# Binder mutations against a bacterial HIT family protein

The target is a bacterial HIT family protein.

Target sequence: MIAANPNCQFCTLPLSRCLRESDTCFTIHDAYPVTPLHTLIIPKRHVETYFDLNLEERRDVERHLMAERRAIITADCLVTGFNIGINCGEAAGQTVMHCHIHLIPRRSGDMDDPRGGVRGVLPDKRIY

Starting minibinder sequence: GYKKLAEIYLKAMSKIDLIYLKYFLFVKAEQTKDKEDKEIYKKLFEIVKGSGGDKEKVREALSEVSKEKAFEKLLEVQKEVLEMHQ

A model of the two together, with the target as the first chain:
């Protein structure tokens, strides 16, 4: 059992604020959404990156992703794509050191040229 | 009562707020175990979904809802949505 970190915002989040809760994970909306309904899937255990998740946790993440995708497209029929991403380590821009998976809904016209997708983590390398 | 407050909150909601409202109503309907509450969330979801983002259509459909408990639940979800965007 991994003890909760009292200084971690995800470890101290009231479960009443969670959109969906399973045995090992919970879901919230991002407080600073990239797009409407930007969703975070978060393991209950305090581990830093996706690579620290055990098998049960990874299976739960998949279940949350599928359920949240269904809920999102049901709520907004204009959503026709998603980006899924995880910042693992400070070099990749991780700032909250508790693993969280981003599910970002995408809609036609939400940017001028979306080509490259996740390549845009390095803006100058998005398109080549 | 709750109906009048829910109508006031509806006027304050943006189109983006209505998208979040639909999301919350859908998820609450999925997760609620109490049959009466589940049916209330489902009905509220269908009302907001059927409006196509038109708040006046939402208000008109709500005029046919008689249960005060339904407006209490709607108001709770509206507050959650509006607090999230502030």
């Amino acid at each position: 059992m991994i003890a909760a970190n009292p200084n971690c915002q995800f470890c101290t989040l009231p479960l009443s604020r969670c959109l969906r809760e399973s045995d090992t994970c919970f879901t919230i909306h991002d407080a600073y959404p990239v797009t409407p309904l930007h969703t975070l899937i978060i393991p209950k255990r305090h581990v830093e990156t996706y690579f620290d998740l055990n098998l049960e946790e990874r299976r739960d993440v998949e279940r949350h992703l599928m359920a949240e995708r269904r809920a999102i497209i049901t709520a907004d029929c204009l959503v026709t794509g998603f980006n899924i991403g995880i910042n693992c380590g400070e070099a990749a821009g991780q700032t909250v050191m508790h693993c969280h998976i981003h599910l970002i809904p995408r809609r036609s016209g939400d940017m001028d040229d979306p080509r490259g997708g996740v390549r845009g983590v390095l803006p100058d390398k998005r398109i080549y | 009562g709750y109906k009048k407050l829910a109508e006031i909150y509806l006027k304050a909601m943006s189109k983006i707020d209505l998208i979040y409202l639909k999301y919350f109503l859908f998820v609450k309907a999925e997760q609620t175990k109490d049959k009466e509450d589940k049916e209330i969330y489902k009905k509220l979801f269908e009302i907001v979904k059927g409006s196509g983002g038109d708040k006046e259509k939402v208000r008109e459909a709500l005029s046919e809802v008689s249960k005060e408990k339904a407006f209490e639940k709607l108001l709770e979800v509206q507050k959650e949505v509006l607090e999230m965007h502030q």

All structures and outcomes here are a model's predictions, not laboratory measurements.

## Y20V, K22W, Y23Q and E30D

Q: On binder helix 2, Y20, K22 and Y23 hydrogen-bond to the target's L37 backbone, A75 backbone and E68, respectively, while E30 pairs with target R20. What happens when all four change?

A: Computed binding goes down sharply from the starting baseline. The model finds no reliable pose, perhaps because the tyrosine rings are gone, though no single mutation can be blamed.

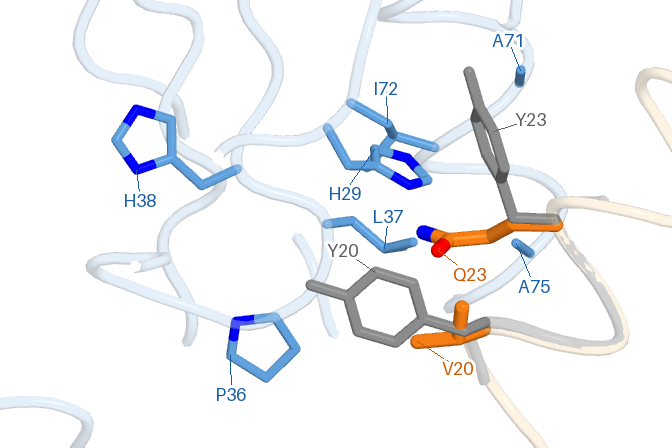
Y23Q and Y20V overlaid on the baseline pose, with old side chains gray, new ones orange and target residues, including H29, L37 and A71, blue. These views use one predicted model apiece and draw its polar contacts as dashes; the description keeps to bonds found in a majority of the models.

## K22I and Y23A

Q: Binder K22 touches target A75, and binder Y23 lies against target L19, H29, L37 and A71. How do isoleucine and alanine compare?

A: This variant is less likely to bind, by the model. Its placement is uncertain; alanine probably leaves the ring's space unfilled.

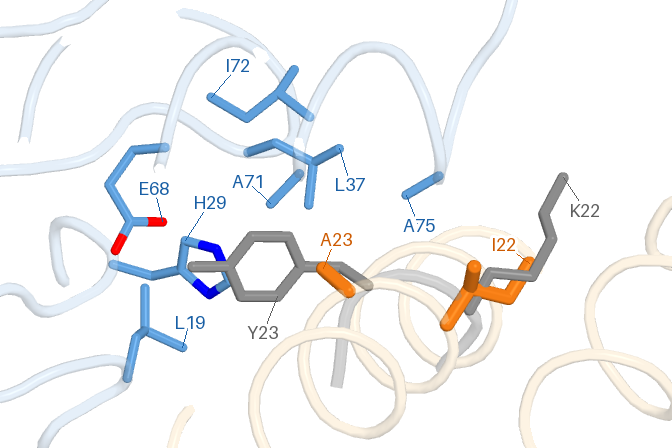
Y23A and K22I near target L37, E68 and A75.

## Y23D and M84Q

Q: Binder Y23 and M84, the latter on helix 5, both touch target H29. What do more polar replacements do?

A: They are predicted to diminish binding greatly, and no clear pose emerges. Aspartate may be repelled by target E68, although M84Q could also contribute.

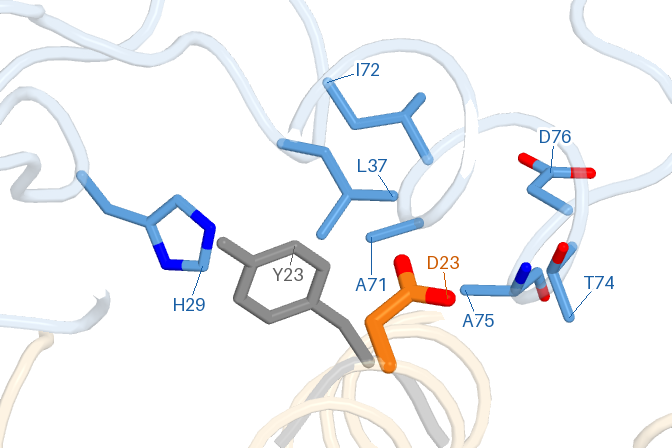
Y23D overlaid on the baseline pose near target H29, L37 and A71.

## F45Q

Q: F45, on binder helix 3, rests against target T74. What if it becomes glutamine?

A: Computed binding goes down steeply, and the model cannot place the binder reliably. The ring probably covers the threonine's methyl group and may also brace the binder's own helices.

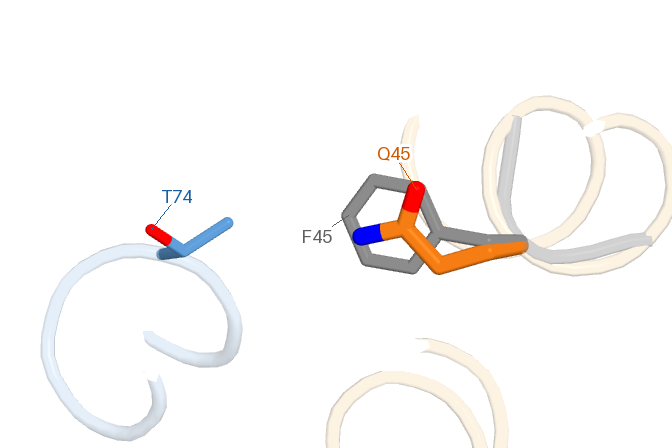
F45Q overlaid on the baseline pose beside target T74.

## I19V, Y23F, F26I and M84F

Q: Binder I19 touches target L37 and D76, and binder F26 touches target A71 and T74. What follows from hydrophobic swaps at these helix 2 sites and at Y23 and M84?

A: The variant is far less likely to bind, by the model, and has no dependable pose. Side-chain shape, or the Y23 hydroxyl that bonds to target E68, may matter beyond hydrophobicity.

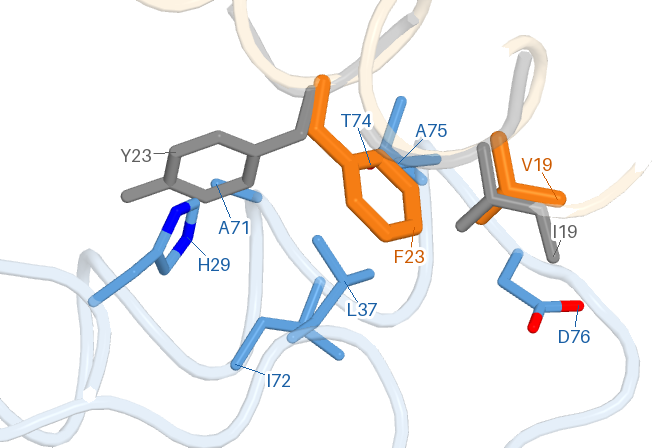
Y23F and I19V overlaid on the baseline pose near target L37, A71 and D76.

## K22I and V27T

Q: Binder K22 hydrogen-bonds to the target's A75 backbone, while V27, also on helix 2, grazes target L19, R20 and A71. How does this pair of mutations fare?

A: Computed binding goes up, and this becomes the baseline. I22 rests on target A75, T27 grazes target R20 and A71, and binder K49 gains a hydrogen bond to the target's T74 backbone. Isoleucine plausibly suits alanine's nonpolar surface, but neither mutation is tested alone.

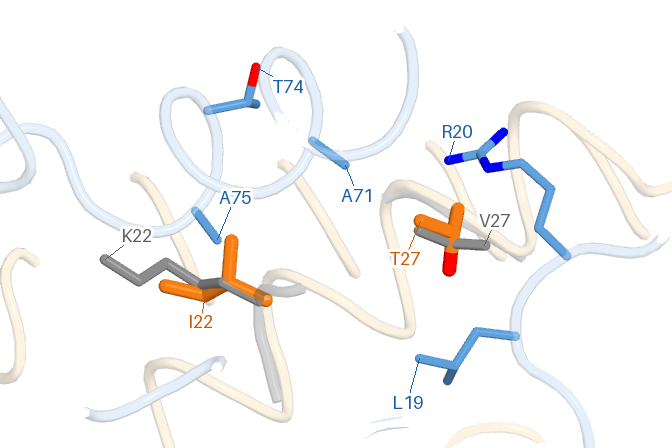
K22I and V27T near target R20, A71 and A75.

## F24L

Q: F24, on binder helix 2, lies against target L19 and H29. What does leucine do here?

A: F24L is predicted to boost binding and joins the baseline. Leucine only brushes target L19, so the contacts do not explain the gain; perhaps the ring crowds its neighbors.

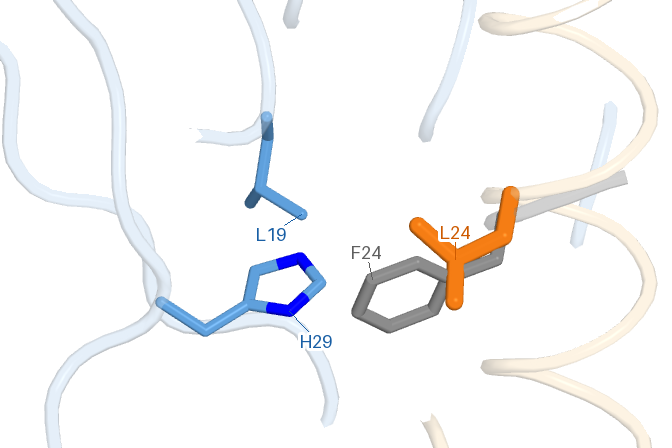
F24L beside target L19 and H29.

## Y20V and K49L

Q: Binder Y20 covers target H29, P36 and L37, while K49, on binder helix 3, bonds to the target's T74 backbone. What if both become aliphatic?

A: Computed binding goes down a long way, with no convincing pose. Neither new side chain can form hydrogen bonds, which may release the binder's hold on the target backbone.

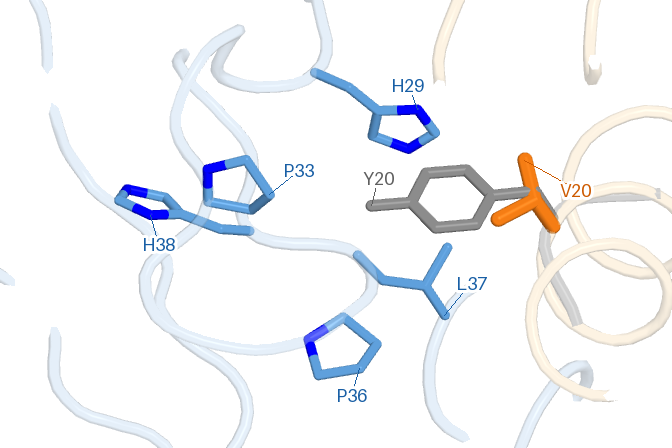
Y20V overlaid on the baseline pose near target H29, P36 and L37.

## Y20R

Q: Besides its ring contacts, binder Y20 hydrogen-bonds to the target's L37 backbone. How does arginine compare?

A: This variant is less likely to bind, by the model. The arginine scarcely reaches target L37, and binder Q31 loses a hydrogen bond to the target's L19 backbone. A flexible, charged chain seems a poor substitute for the ring.

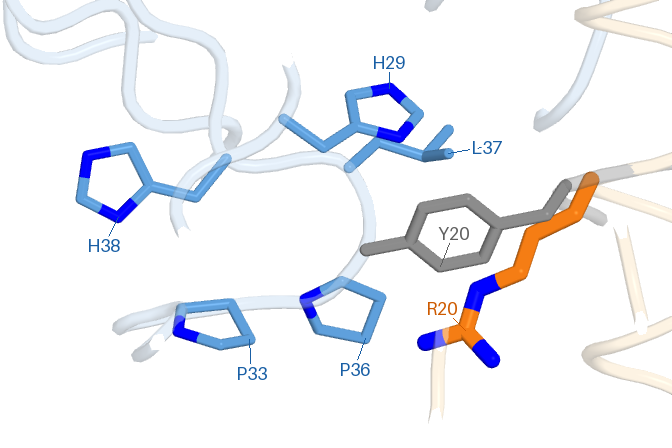
Y20R near target H29, P36 and L37.

## E30K

Q: In the baseline, binder E30 forms salt bridges with target R20 and R70. What does reversing its charge do?

A: The reversal is predicted to diminish binding severely. No trustworthy pose remains, probably because lysine brings a positive charge toward the arginines.

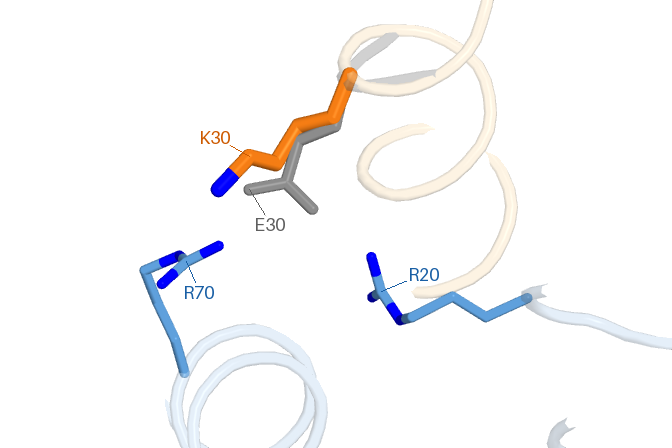
E30K overlaid on the baseline pose near target R20 and R70.

## I19L

Q: Binder I19 sits against target L37 and D76. What happens with its isomer, leucine?

A: Computed binding goes down. Leucine still touches target D76 but loses L37, suggesting that the position of the side chain's branch matters.

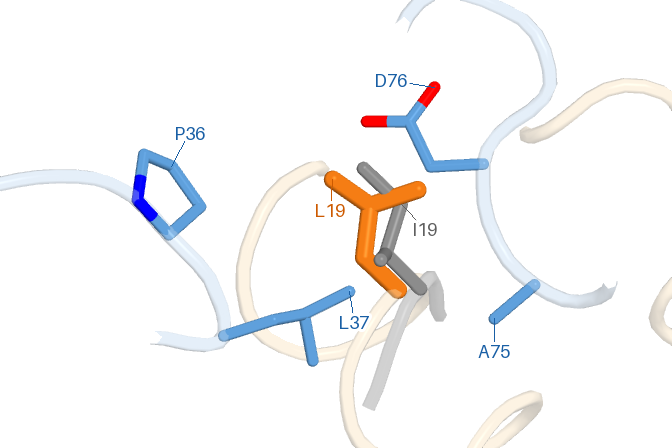
I19L near target L37 and D76.

## I22R, Y23A, F26Y and R59K

Q: Binder I22, Y23 and F26 line the target surface from E68 to A75, while R59, on binder helix 4, has no lasting target contact. How does changing all four play out?

A: By the model, binding becomes much less likely, and the pose is unresolved. Losing the Y23 ring is a plausible cause, though the other mutations may contribute.

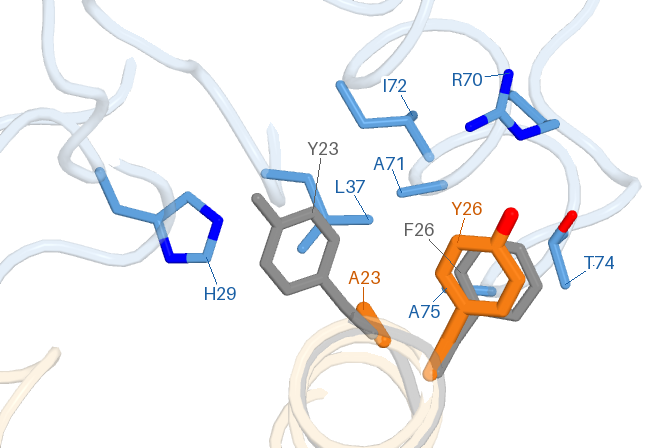
Y23A and F26Y overlaid on the baseline pose near target L37, A71 and T74.

## E30Q and Q31K

Q: Binder E30 pairs with target R20 and R70; its neighbor Q31 touches target R20 and bonds to the target's L19 backbone. What do glutamine and lysine bring?

A: Computed binding goes down markedly, leaving no settled pose. As with E30K, making this patch more positive probably works against the target's arginines.

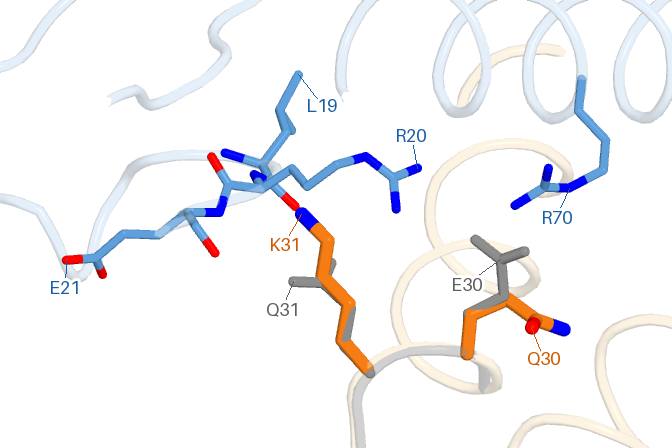
Q31K and E30Q overlaid on the baseline pose near target L19, R20 and R70.

## I19R and F26Q

Q: Binder I19 meets target L37 and D76, and binder F26 meets target A71 and T74. What if both turn polar?

A: The pair is predicted to diminish binding strongly, and placement becomes unreliable. Arginine could in principle pair with target D76, but lost nonpolar contact likely outweighs any such attraction.

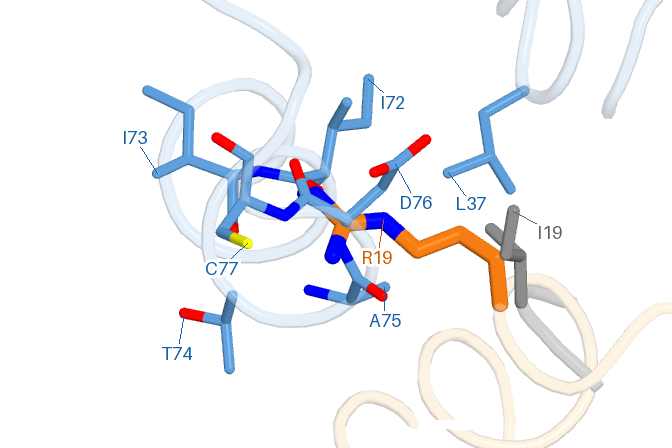
I19R overlaid on the baseline pose near target L37, A75 and D76.

## Y20E, I22W, Y23H and E83Y

Q: Binder Y20 and Y23 both touch target L37, binder I22 touches target A75, and E83, on binder helix 5, has no regular target partner. What is the effect of replacing them?

A: This variant is far less likely to bind, by the model. With no reliable pose the cause is unclear, though losing both tyrosines may strip the center of the interface.

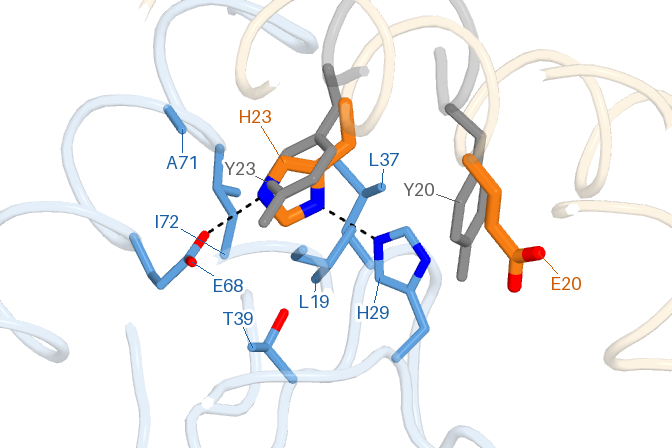
Y23H and Y20E near target H29, L37 and E68.

## I16E, R59K, Q78M and H85L

Q: I16, on binder helix 2, touches target P36; binder R59, Q78 and H85, on helices 4 and 5, make no persistent target contact. How does this set fare?

A: Computed binding goes up, and all four mutations enter the baseline. E16 still touches target P36, and the others remain without steady contacts.

Binder Y20 gains a hydrogen bond to target H29, which binder Y23 stops touching, and binder Q31 moves its backbone bond from target L19 to E21. The interface may be settling into a better fit, but no single mutation can take the credit.

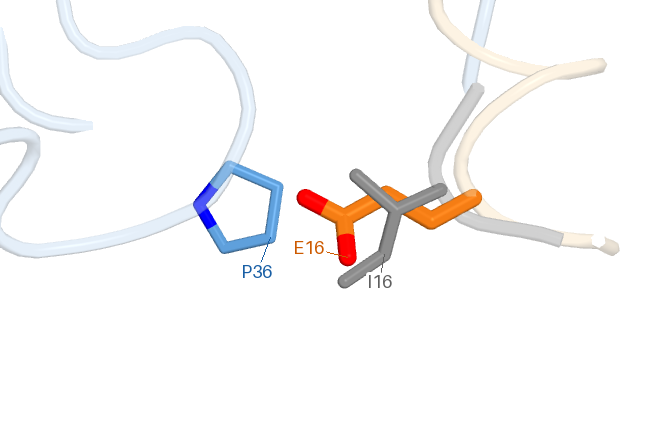
I16E beside target P36.

## Y23A and Q31M

Q: Binder Y23 now sits among target L19, L37, A71 and I72 and bonds to E68; binder Q31 touches target R20 and bonds to the E21 backbone. What do alanine and methionine do?

A: They are predicted to diminish binding greatly. A23 only skims target L37, A71 and A75, and M31 touches target R20 but lacks the backbone bond. Binder T27 gains a hydrogen bond to target R20, while binder I19 leaves target A75 and binder Y20 loses its bond to target H29. The gap left by the ring probably accounts for part of the drop.

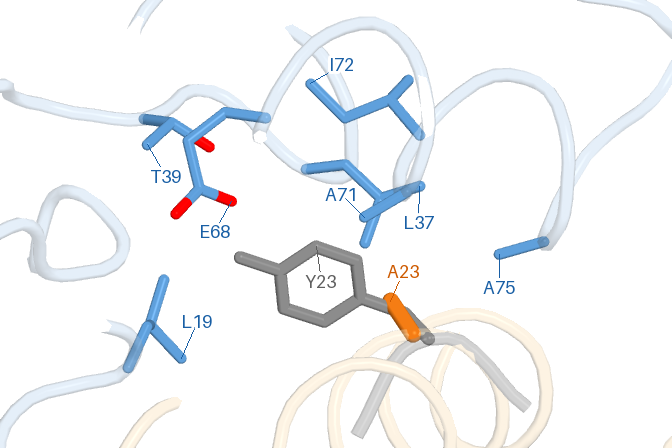
Y23A near target L37, E68, A71 and I72.

## K15E, I22K, E64Q and A70V

Q: Binder I22 rests on target A75; binder K15, E64 and A70, on helices 2, 4 and 5, lack stable target contacts. What happens when lysine returns to position 22 alongside these mutations?

A: Computed binding goes down sharply. K22 regains its bond to the target's A75 backbone, but binder Y20 and K49 lose their bonds to target H29 and T74, respectively. Lysine may disturb nearby contacts, though the other mutations, still without steady target contacts, could act through the fold.

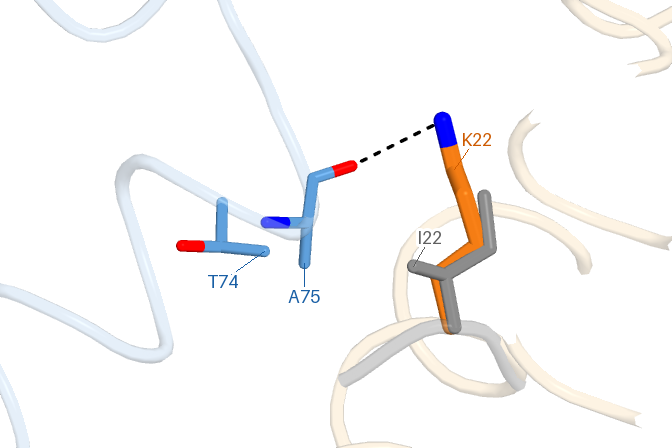
I22K beside target T74 and A75.

## I19M and L85Q

Q: Binder I19 now touches target L37, A75 and D76, while binder L85 has no consistent target contact. How do methionine and glutamine compare?

A: The variant is less likely to bind, by the model. M19 touches the same residues, so the contacts do not explain the loss; methionine's flexibility or an effect of L85Q on helix 5 might.

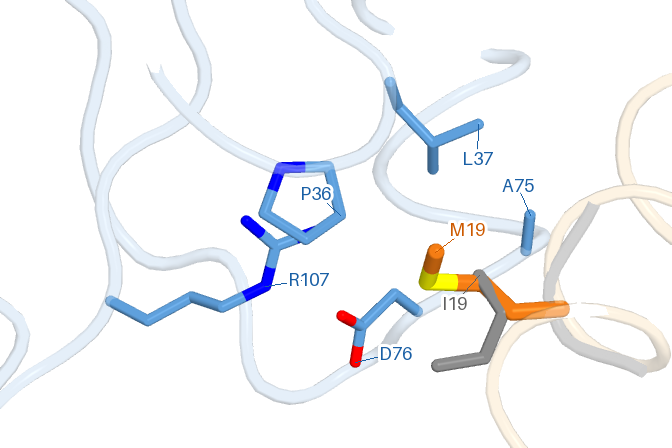
I19M near target L37, A75 and D76.

## The resulting design

The best design carries I16E, K22I, F24L, V27T, R59K, Q78M and H85L. Its computed binding is far above the starting design's, and its interface is predicted with confidence.

Final sequence: GYKKLAEIYLKAMSKEDLIYLIYLLFTKAEQTKDKEDKEIYKKLFEIVKGSGGDKEKVKEALSEVSKEKAFEKLLEVMKEVLEMLQ

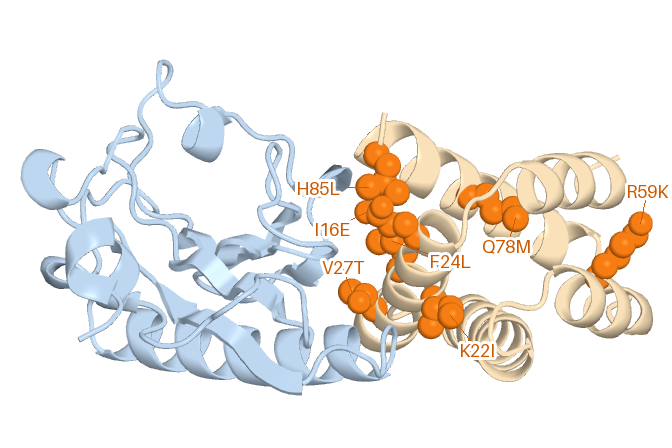
The final complex, with the target pale blue, the binder pale orange and side chains that differ from the start as orange spheres.

## What this target wants from a binder

The predictions favor an interface carried by binder helix 2, with tyrosines at 20 and 23 combining ring contact and hydrogen bonding. Y20 engages target H29, P36 and L37, while Y23 fills the space among target L19, L37, A71 and I72 and bonds to E68.

Around them, the favored side chains are nonpolar: isoleucine at 19 against target L37, A75 and D76, probably isoleucine at 22 against target A75, and phenylalanine at 45 against target T74. Binder F26 and M84 also make contact, though neither is tested alone. At 24, leucine is preferred to phenylalanine.

For polar contacts, the model favors glutamate at 30 facing target R20 and R70, with binder Q31 and K49 bonding to the target backbone at E21 and T74.

The predictions argue against replacing either tyrosine, adding positive charge at 30, or making 45 polar. Even a conservative swap at binder position 19 lowers computed binding.